The target is a MarR family winged helix-turn-helix transcriptional regulator from Microbacterium, or possibly one domain of it.

Target sequence: CAVLAALTIHGEHTLGQLAERERVTAPSMNRTVSLLEDAGYVTRTPHEDDRRKVTIALTDAGRTVVDETVRRRDAWLEEALDGLTPAERQTLAAAAEIMRKVAER

Starting binder, a 66-residue minibinder with three helices: SPEAFADHYALLARAGILLFREPAEKAGGEERERELRKARDLYESAVRVIERATGLTDSQVASFFL

This is the structural model for those sequences.
């Protein structure tokens, strides 16, 4: 979820900041945030400097679900890579070296 | 689709990151740090490629790695 990623990487946001970052309308973002709040992954709190704004932040449960998703994804991939032959692993490692250089241009 | 490209490219990048980190577990000093730098460089390169190729937001791209 891009909203959970934004909150993980960049911290708290107002609803407007999230909408701008994700290039969607404020009503659309409000719907997404409400779904995440209902799931217990984010909270809304009044913005200290401007009471007309609310701050959106990850809950402990939201942080946990992101961490578990990353952990599960990495575990699955490690197991898949263990199933490759040494030659296949070497080919993939060589491709990764090339990928490391691609965006430098 | 942009999301399909991002998904596939990120999968390959994550596989490469794991392959770079595997030898670092047994190495120490400069060799370990060199392998970890390669993994970090690969992550940063992949993010840039996906952003440039798809136009997805940085949060959308990051979500394929989280």
């Amino acid at each position: 979820c891009a909203v959970l990623a934004a909150l993980t990487i960049h911290g708290e946001h107002t609803l407007g900041q999230l909408a701008e970052r994700e290039r969607v309308t404020a009503p659309s973002m409000n719907r997404t945030v409400s779904l995440l709040e209902d799931a217990g992954y984010v909270t809304r709190t009044p913005h200290e400097d401007d009471r007309r704004k609310v701050t959106i932040a990850l809950t402990d449960a939201g942080r946990t679900v992101v961490d578990e998703t990353v952990r599960r994804r990495d575990a699955w991939l490690e197991e898949a890579l263990d199933g490759l032959t040494p030659a296949e692993r070497q080919t993939l490692a060589a491709a990764a070296e090339i990928m490391r250089k691609v965006a430098e241009r | 689709s942009p999301e399909a490209f991002a998904d596939h490219y990120a999968l390959l990048a994550r596989a490469g990151i794991l392959l770079f980190r595997e030898p670092a577990e047994k190495a120490g000093g400069e060799e370990r740090e060199r392998e970890l730098r390669k993994a970090r460089d690969l992550y940063e390169s992949a993010v840039r490629v996906i952003e440039r190729a798809t136009g997805l937001t940085d949060s959308q791209v990051a979500s394929f790695f989280l």

The site is mostly helical. The binder's first two helices meet a nonpolar stretch that includes target L77, L81, L92, A96, M99 and V102. Its third helix and nearby loops reach target A2, A5 and A6 and the charged R21, E22 and R73.

All structures and outcomes here are computed predictions, untested by experiment. Each candidate is made from the best design so far, called the reference, and compared with it.

## Candidate 1

Give a verdict on L18R, L42Q and R52I: is predicted binding tighter, looser or the same?

Prediction: Much looser. In the reference, binder L18 rests against target L77, E78 and L81, and binder L42 against target M99 and R100. The candidate cannot be placed reliably on the target. Making both leucines polar plausibly spoils this packing, though the three edits cannot be separated.

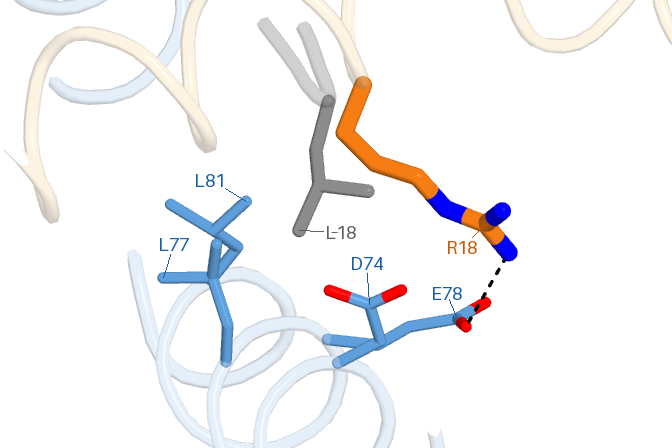
L18R near target L77, E78 and L81, with the old side chain gray, the new one orange and target residues blue. Each close-up shows one of several predicted models, with close polar atoms joined by dashes; the text counts only contacts that most of the models share.

## Candidate 2

Do K38E and D58E make the binder less effective in the model?

Prediction: Yes, far less effective. Binder K38 originally forms a salt bridge with target E97, and binder D58 with target R21. No dependable complex emerges after the edits. Reversing a charge beside target E97 may cause repulsion, while the longer acid at 58 may fit poorly.

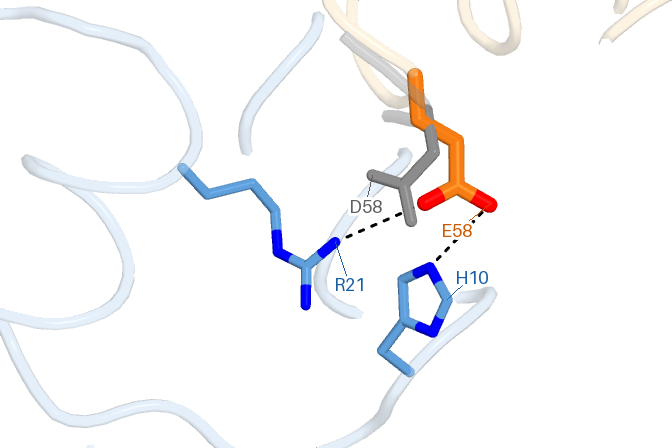
D58E beside target H10 and R21.

## Candidate 3

Judge the R14N, P23R and L66I candidate: does computed binding drop?

Prediction: No, it climbs. Binder N14 still lies against target R73, without the old arginine's like charge. Binder R23 hydrogen bonds to target Q90, where proline had no lasting contact. At the binder's tail, I66 keeps target A5 and trades V70 and R73 for T8 and I9. Any of these may help, and all three edits enter the reference.

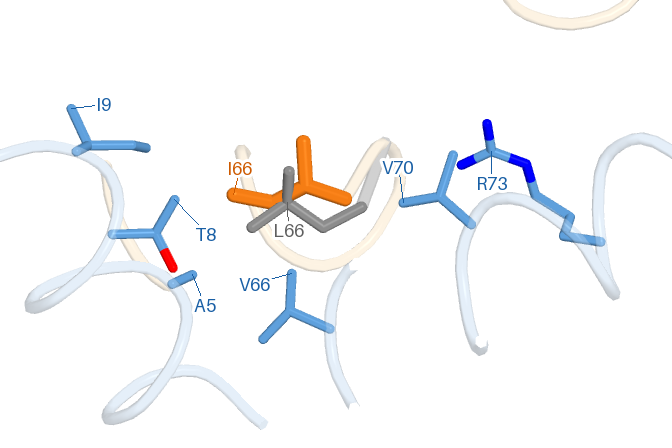
L66I among target A5, T8, I9, V70 and R73.

## Candidate 4

With Y9K and L18I, is modelled binding tighter, looser or unchanged?

Prediction: Much looser. Binder Y9 leans on target M99, but lysine finds no regular partner. Binder L42 also leaves M99, and binder S45 loses its hydrogen bonds to the target backbone. Binder I18 adds contacts with target E78 and L81, so the missing ring is the likelier cause, though unproven.

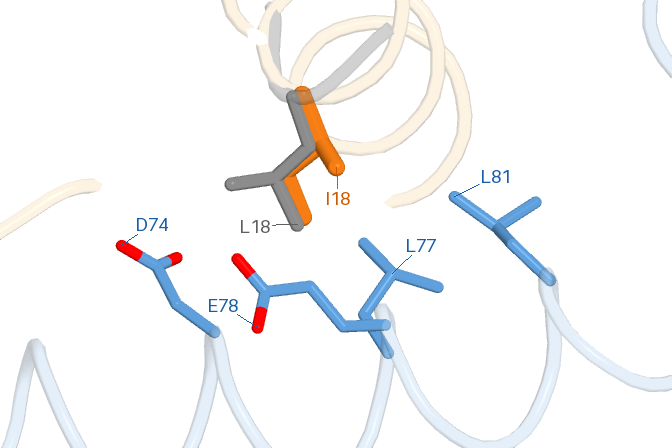
L18I with target D74, L77, E78 and L81.

## Candidate 5

Are L19Y and V49A expected to render the binder less effective?

Prediction: Yes, by a wide margin. Binder L19 normally nestles among target L81, L92 and A93, while binder V49 meets target V102 and A103. The candidate has no convincing bound arrangement. Tyrosine may be too bulky or alanine too small.

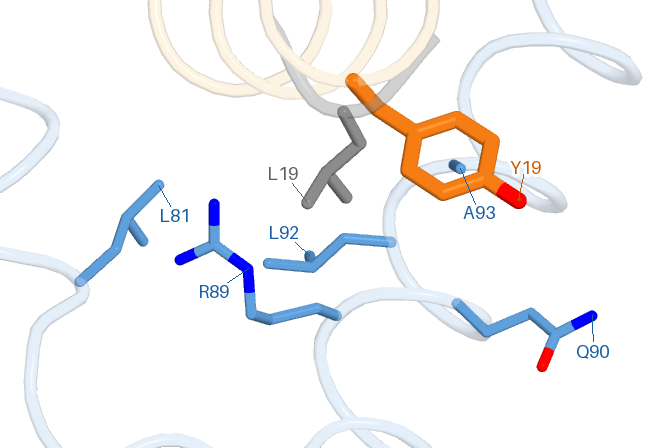
L19Y near target L81, L92 and A93.

## Candidate 6

Consider L11F, L12G and L42Y: does predicted binding drop?

Prediction: Yes, it drops. Binder F11 adds target L77 and binder Y42 adds target A96, but G12 gives up leucine's contact with target M99. Polar links to target R100 also vanish, despite a new salt bridge to target E97. Glycine may leave a gap and destabilize the first helix.

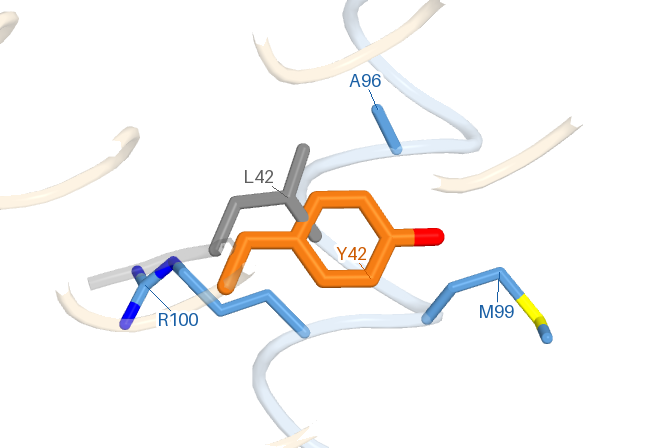
L42Y against target A96, M99 and R100.

## Candidate 7

What is the computed verdict on Y9W and G16I: tighter, looser or the same?

Prediction: Tighter. Binder W9 keeps target M99 and extends to V102. Binder I16 reaches target L92, where glycine only grazed A96. Fuller nonpolar packing along the first helix seems to outweigh lost contacts with target R100, although neither edit is tested alone. Both join the reference.

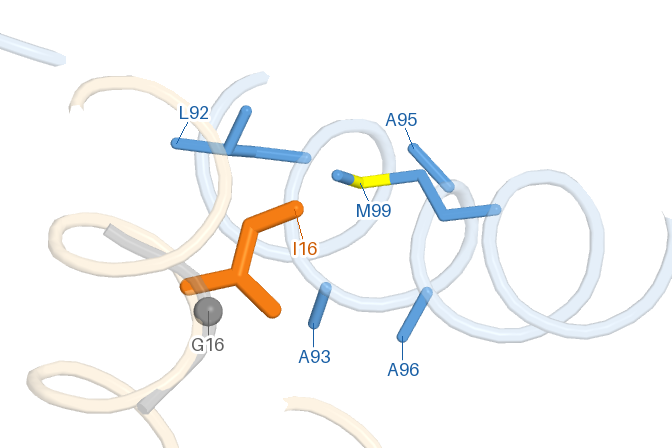
G16I facing target L92, A96 and M99.

## Candidate 8

Do L19Y and L42I weaken predicted binding?

Prediction: Yes, greatly. Binder Y19 retains target A93 but loses L81 and L92, while binder I42 exchanges target M99 for R100. The hydrogen bond to target Q90 also goes. This second setback involving L19Y suggests that the ring fits badly, though each comes with another edit.

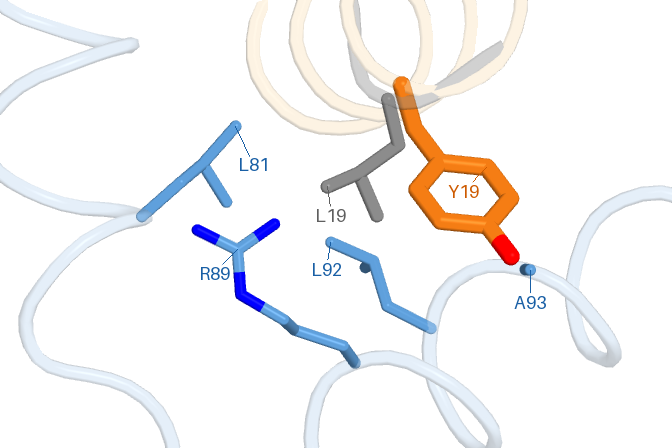
L19Y beside target L81, R89, L92 and A93.

## Candidate 9

Judge N14Y, R48V and F65Q: does modelled binding fall?

Prediction: Yes, steeply. Binder position 14 still meets target R73, and position 48 still skims target A103. Binder Q65, however, loses the backbone hydrogen bond to target R73, and binder D58 loses its salt bridge. The phenylalanine may help position the third helix, whose contacts shift here.

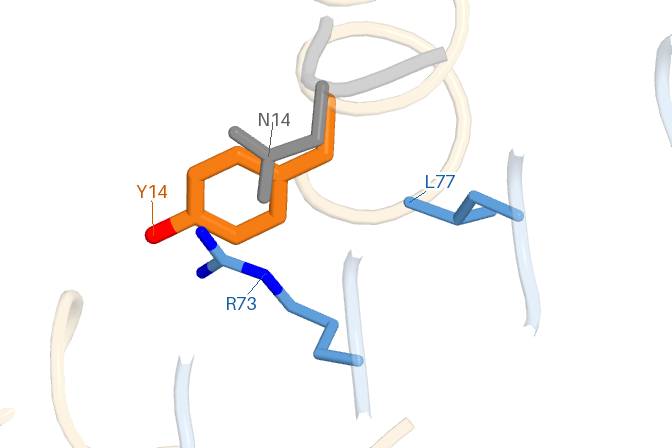
N14Y next to target R73 and L77.

## Candidate 10

Give a verdict on L19H, R23I and R52F: is expected binding tighter, looser or the same?

Prediction: Far looser. Binder H19 loses target L81 and L92, binder I23 loses the hydrogen bond to target Q90, and binder F52 loses those to the backbone of target A103 and R105. Polar histidine seems a poor match for the leucines, but all three edits could contribute.

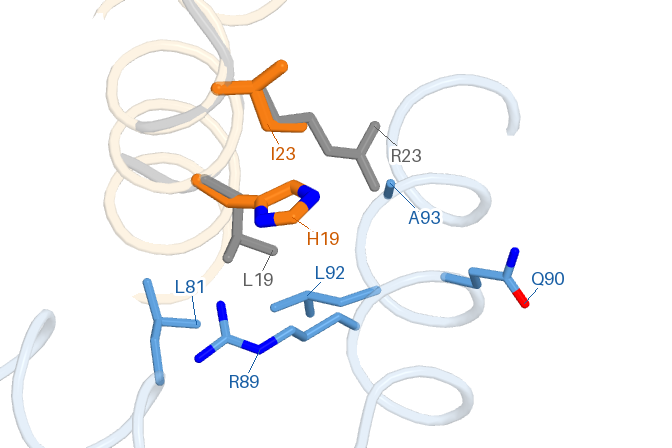
L19H and R23I with target L81, Q90, L92 and A93.

## Candidate 11

Do A15L and R52W leave the binder less effective in the model?

Prediction: No, about equally effective. Binder L15 settles against target L77, L81 and L92, which alanine scarcely reaches, while binder W52 forfeits arginine's hydrogen bonds to the target backbone. Gain and loss may cancel, or both may be minor. The reference stays.

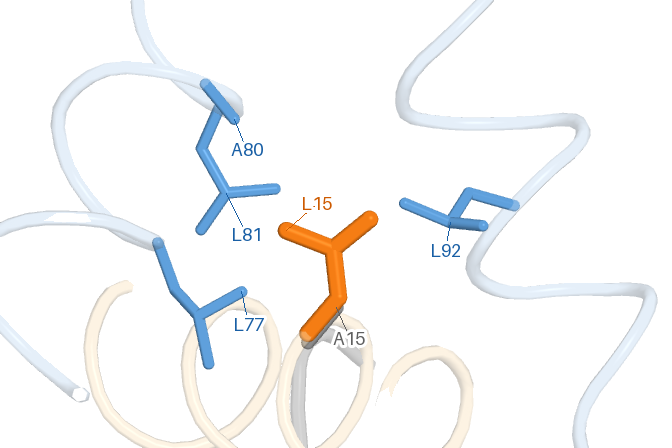
A15L among target L77, A80, L81 and L92.

## Candidate 12

Take L11I and A62Q: does computed binding drop?

Prediction: No, it holds roughly steady. Binder L11 sits against target W76 and L77, whereas isoleucine only brushes L77. Binder Q62 firms up contact with target I9, and salt bridges to target R21 and R89 disappear with little net effect. Neither edit is kept.

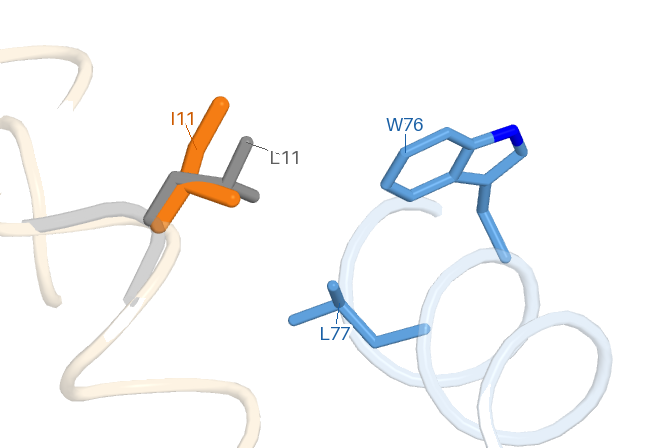
L11I beside target W76 and L77.

## Candidate 13

With V49T, is predicted binding tighter, looser or the same?

Prediction: Tighter. On the binder's second helix, valine presses against target V102 and A103. The similarly sized but more polar threonine touches these and M99 only lightly, while binder R48 gains packing against target A103. The contacts do not clearly explain the gain. V49T enters the reference.

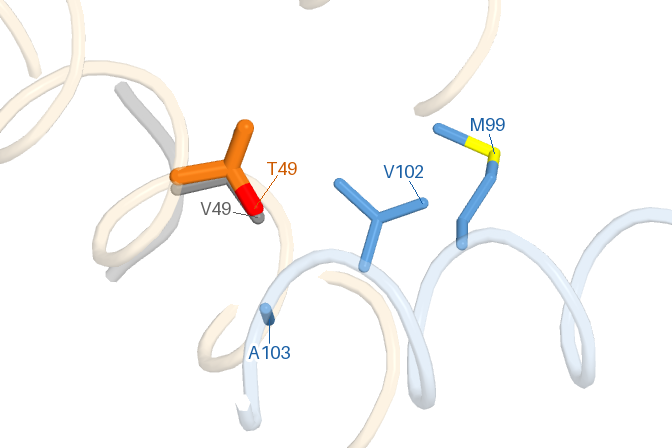
V49T near target M99, V102 and A103.

## Candidate 14

Are F20V and F64Y expected to make the binder less effective?

Prediction: Yes, much less. Binder F20 covers target A93 and A96, which the shorter valine no longer holds, and binder L19 also loses A93. Binder Y64 preserves the backbone hydrogen bond to target R73. Uncovering the two alanines looks the likelier cause.

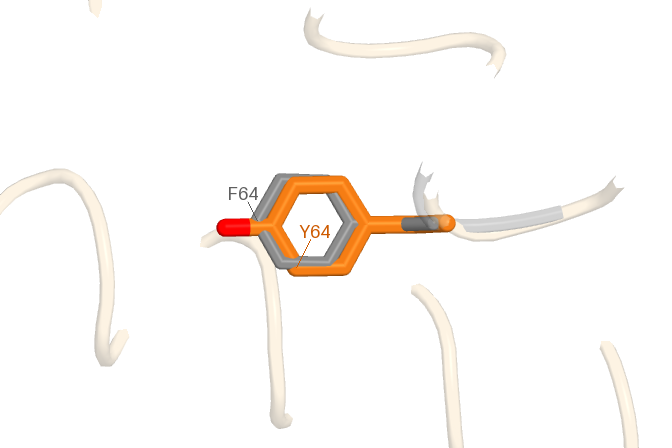
F64Y, with no target residue close enough to be drawn.

## Candidate 15

Judge N14D, R23K and I66V: does modelled binding drop?

Prediction: Yes, sharply. Binder D14 gains a salt bridge to target R73, but binder K23 loses the hydrogen bond to target Q90. Binder V66 moves from target A5, T8 and I9 to T69 and V70. The new charge pair apparently cannot make up for the other changes.

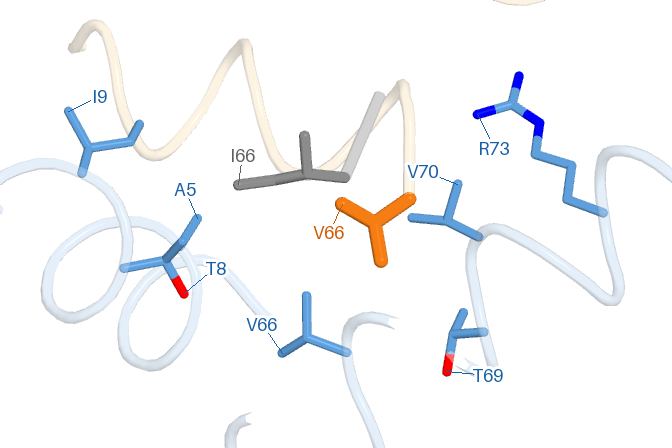
I66V with target A5, T8, I9, T69 and V70.

## Candidate 16

What is the computed verdict on E51M: tighter, looser or the same?

Prediction: Looser. Neither side chain at this second-helix position keeps contact with the target. Elsewhere, binder R48 loses packing against target A103, and binder S59 against target A2. The effect seems indirect, and its cause is unclear.

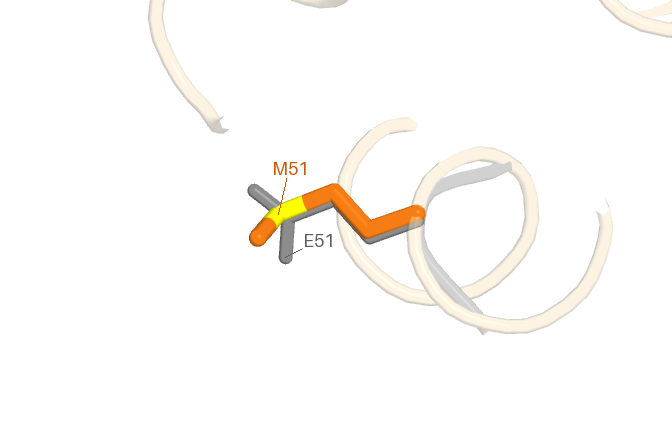
E51M, with no target residue near enough to show.

## Candidate 17

Do S45A, R48K and F64Y reduce predicted binding?

Prediction: No, it is about equal. Binder A45 rests on target R100, which serine only grazes. Binder K48 stays against target A103 without arginine's hydrogen bond, and binder Y64 keeps its backbone bond to target R73. Tolerance of F64Y here points further to F20V in candidate 14. The reference is unchanged.

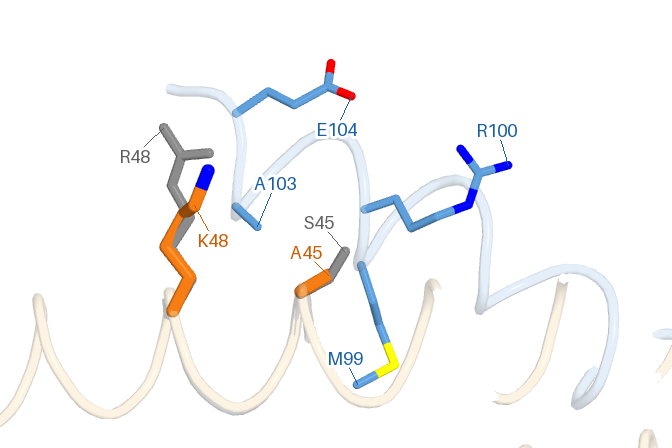
S45A and R48K near target M99, R100, A103 and E104.

## Candidate 18

Consider S45A alone: does expected binding drop?

Prediction: No, it stays about level. Binder S45 lightly touches target M99, R100 and A103, and alanine settles against R100. The hydroxyl appears dispensable in this reference, but removing it brings no clear gain, so serine remains.

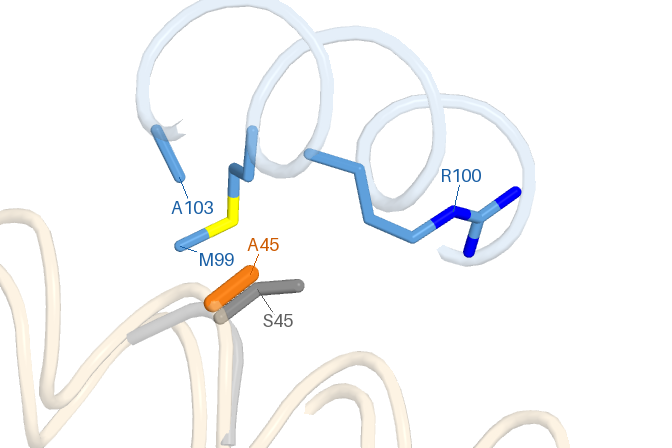
S45A beside target M99, R100 and A103.

## What the target wants

The best design is candidate 13, which carries Y9W, R14N, G16I, P23R, V49T and L66I. It is predicted to bind far better than the start, with a confidently modelled interface.

Final sequence: SPEAFADHWALLANAIILLFRERAEKAGGEERERELRKARDLYESAVRTIERATGLTDSQVASFFI

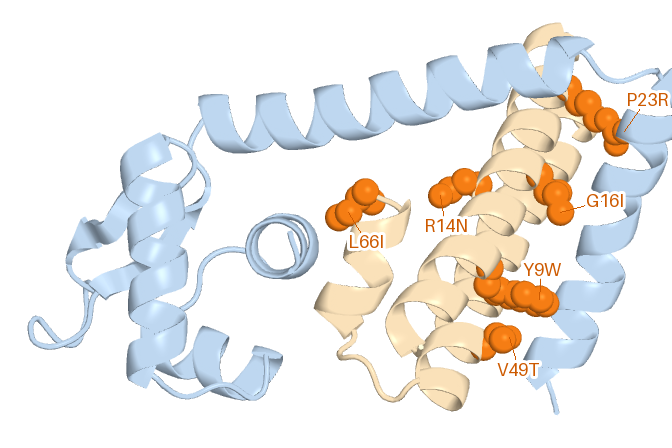
The final complex, with the target pale blue, the binder pale orange and side chains that differ from the start as orange spheres.

The predictions favor a nonpolar face on the binder's first helix: W9 and L12 against target M99, I16 against target L92, L11 and L18 against target L77, and L19 and the ring of F20 over target A93. Binder L42 extends this surface across target A96 and M99. At binder position 49, threonine is favored over valine, the only gain traced to a single edit.

Around this core, the favored binder places neutral N14 beside target R73, arginine at 23 toward target Q90, and I66 against target A5, T8 and I9. Binder T57, D58 and S59 supply polar partners for target R21 and E22, while the backbone at binder positions 64 and 65 bonds to target R73.

The predictions disfavor methionine at binder position 51. With less certainty, because the edits come in groups, they also disfavor charged or polar replacements at 9, 18 and 42, tyrosine or histidine at 19, smaller residues at 12 and 20, and glutamine at 65. An added contact or salt bridge is no guarantee of better predicted binding when existing packing is lost.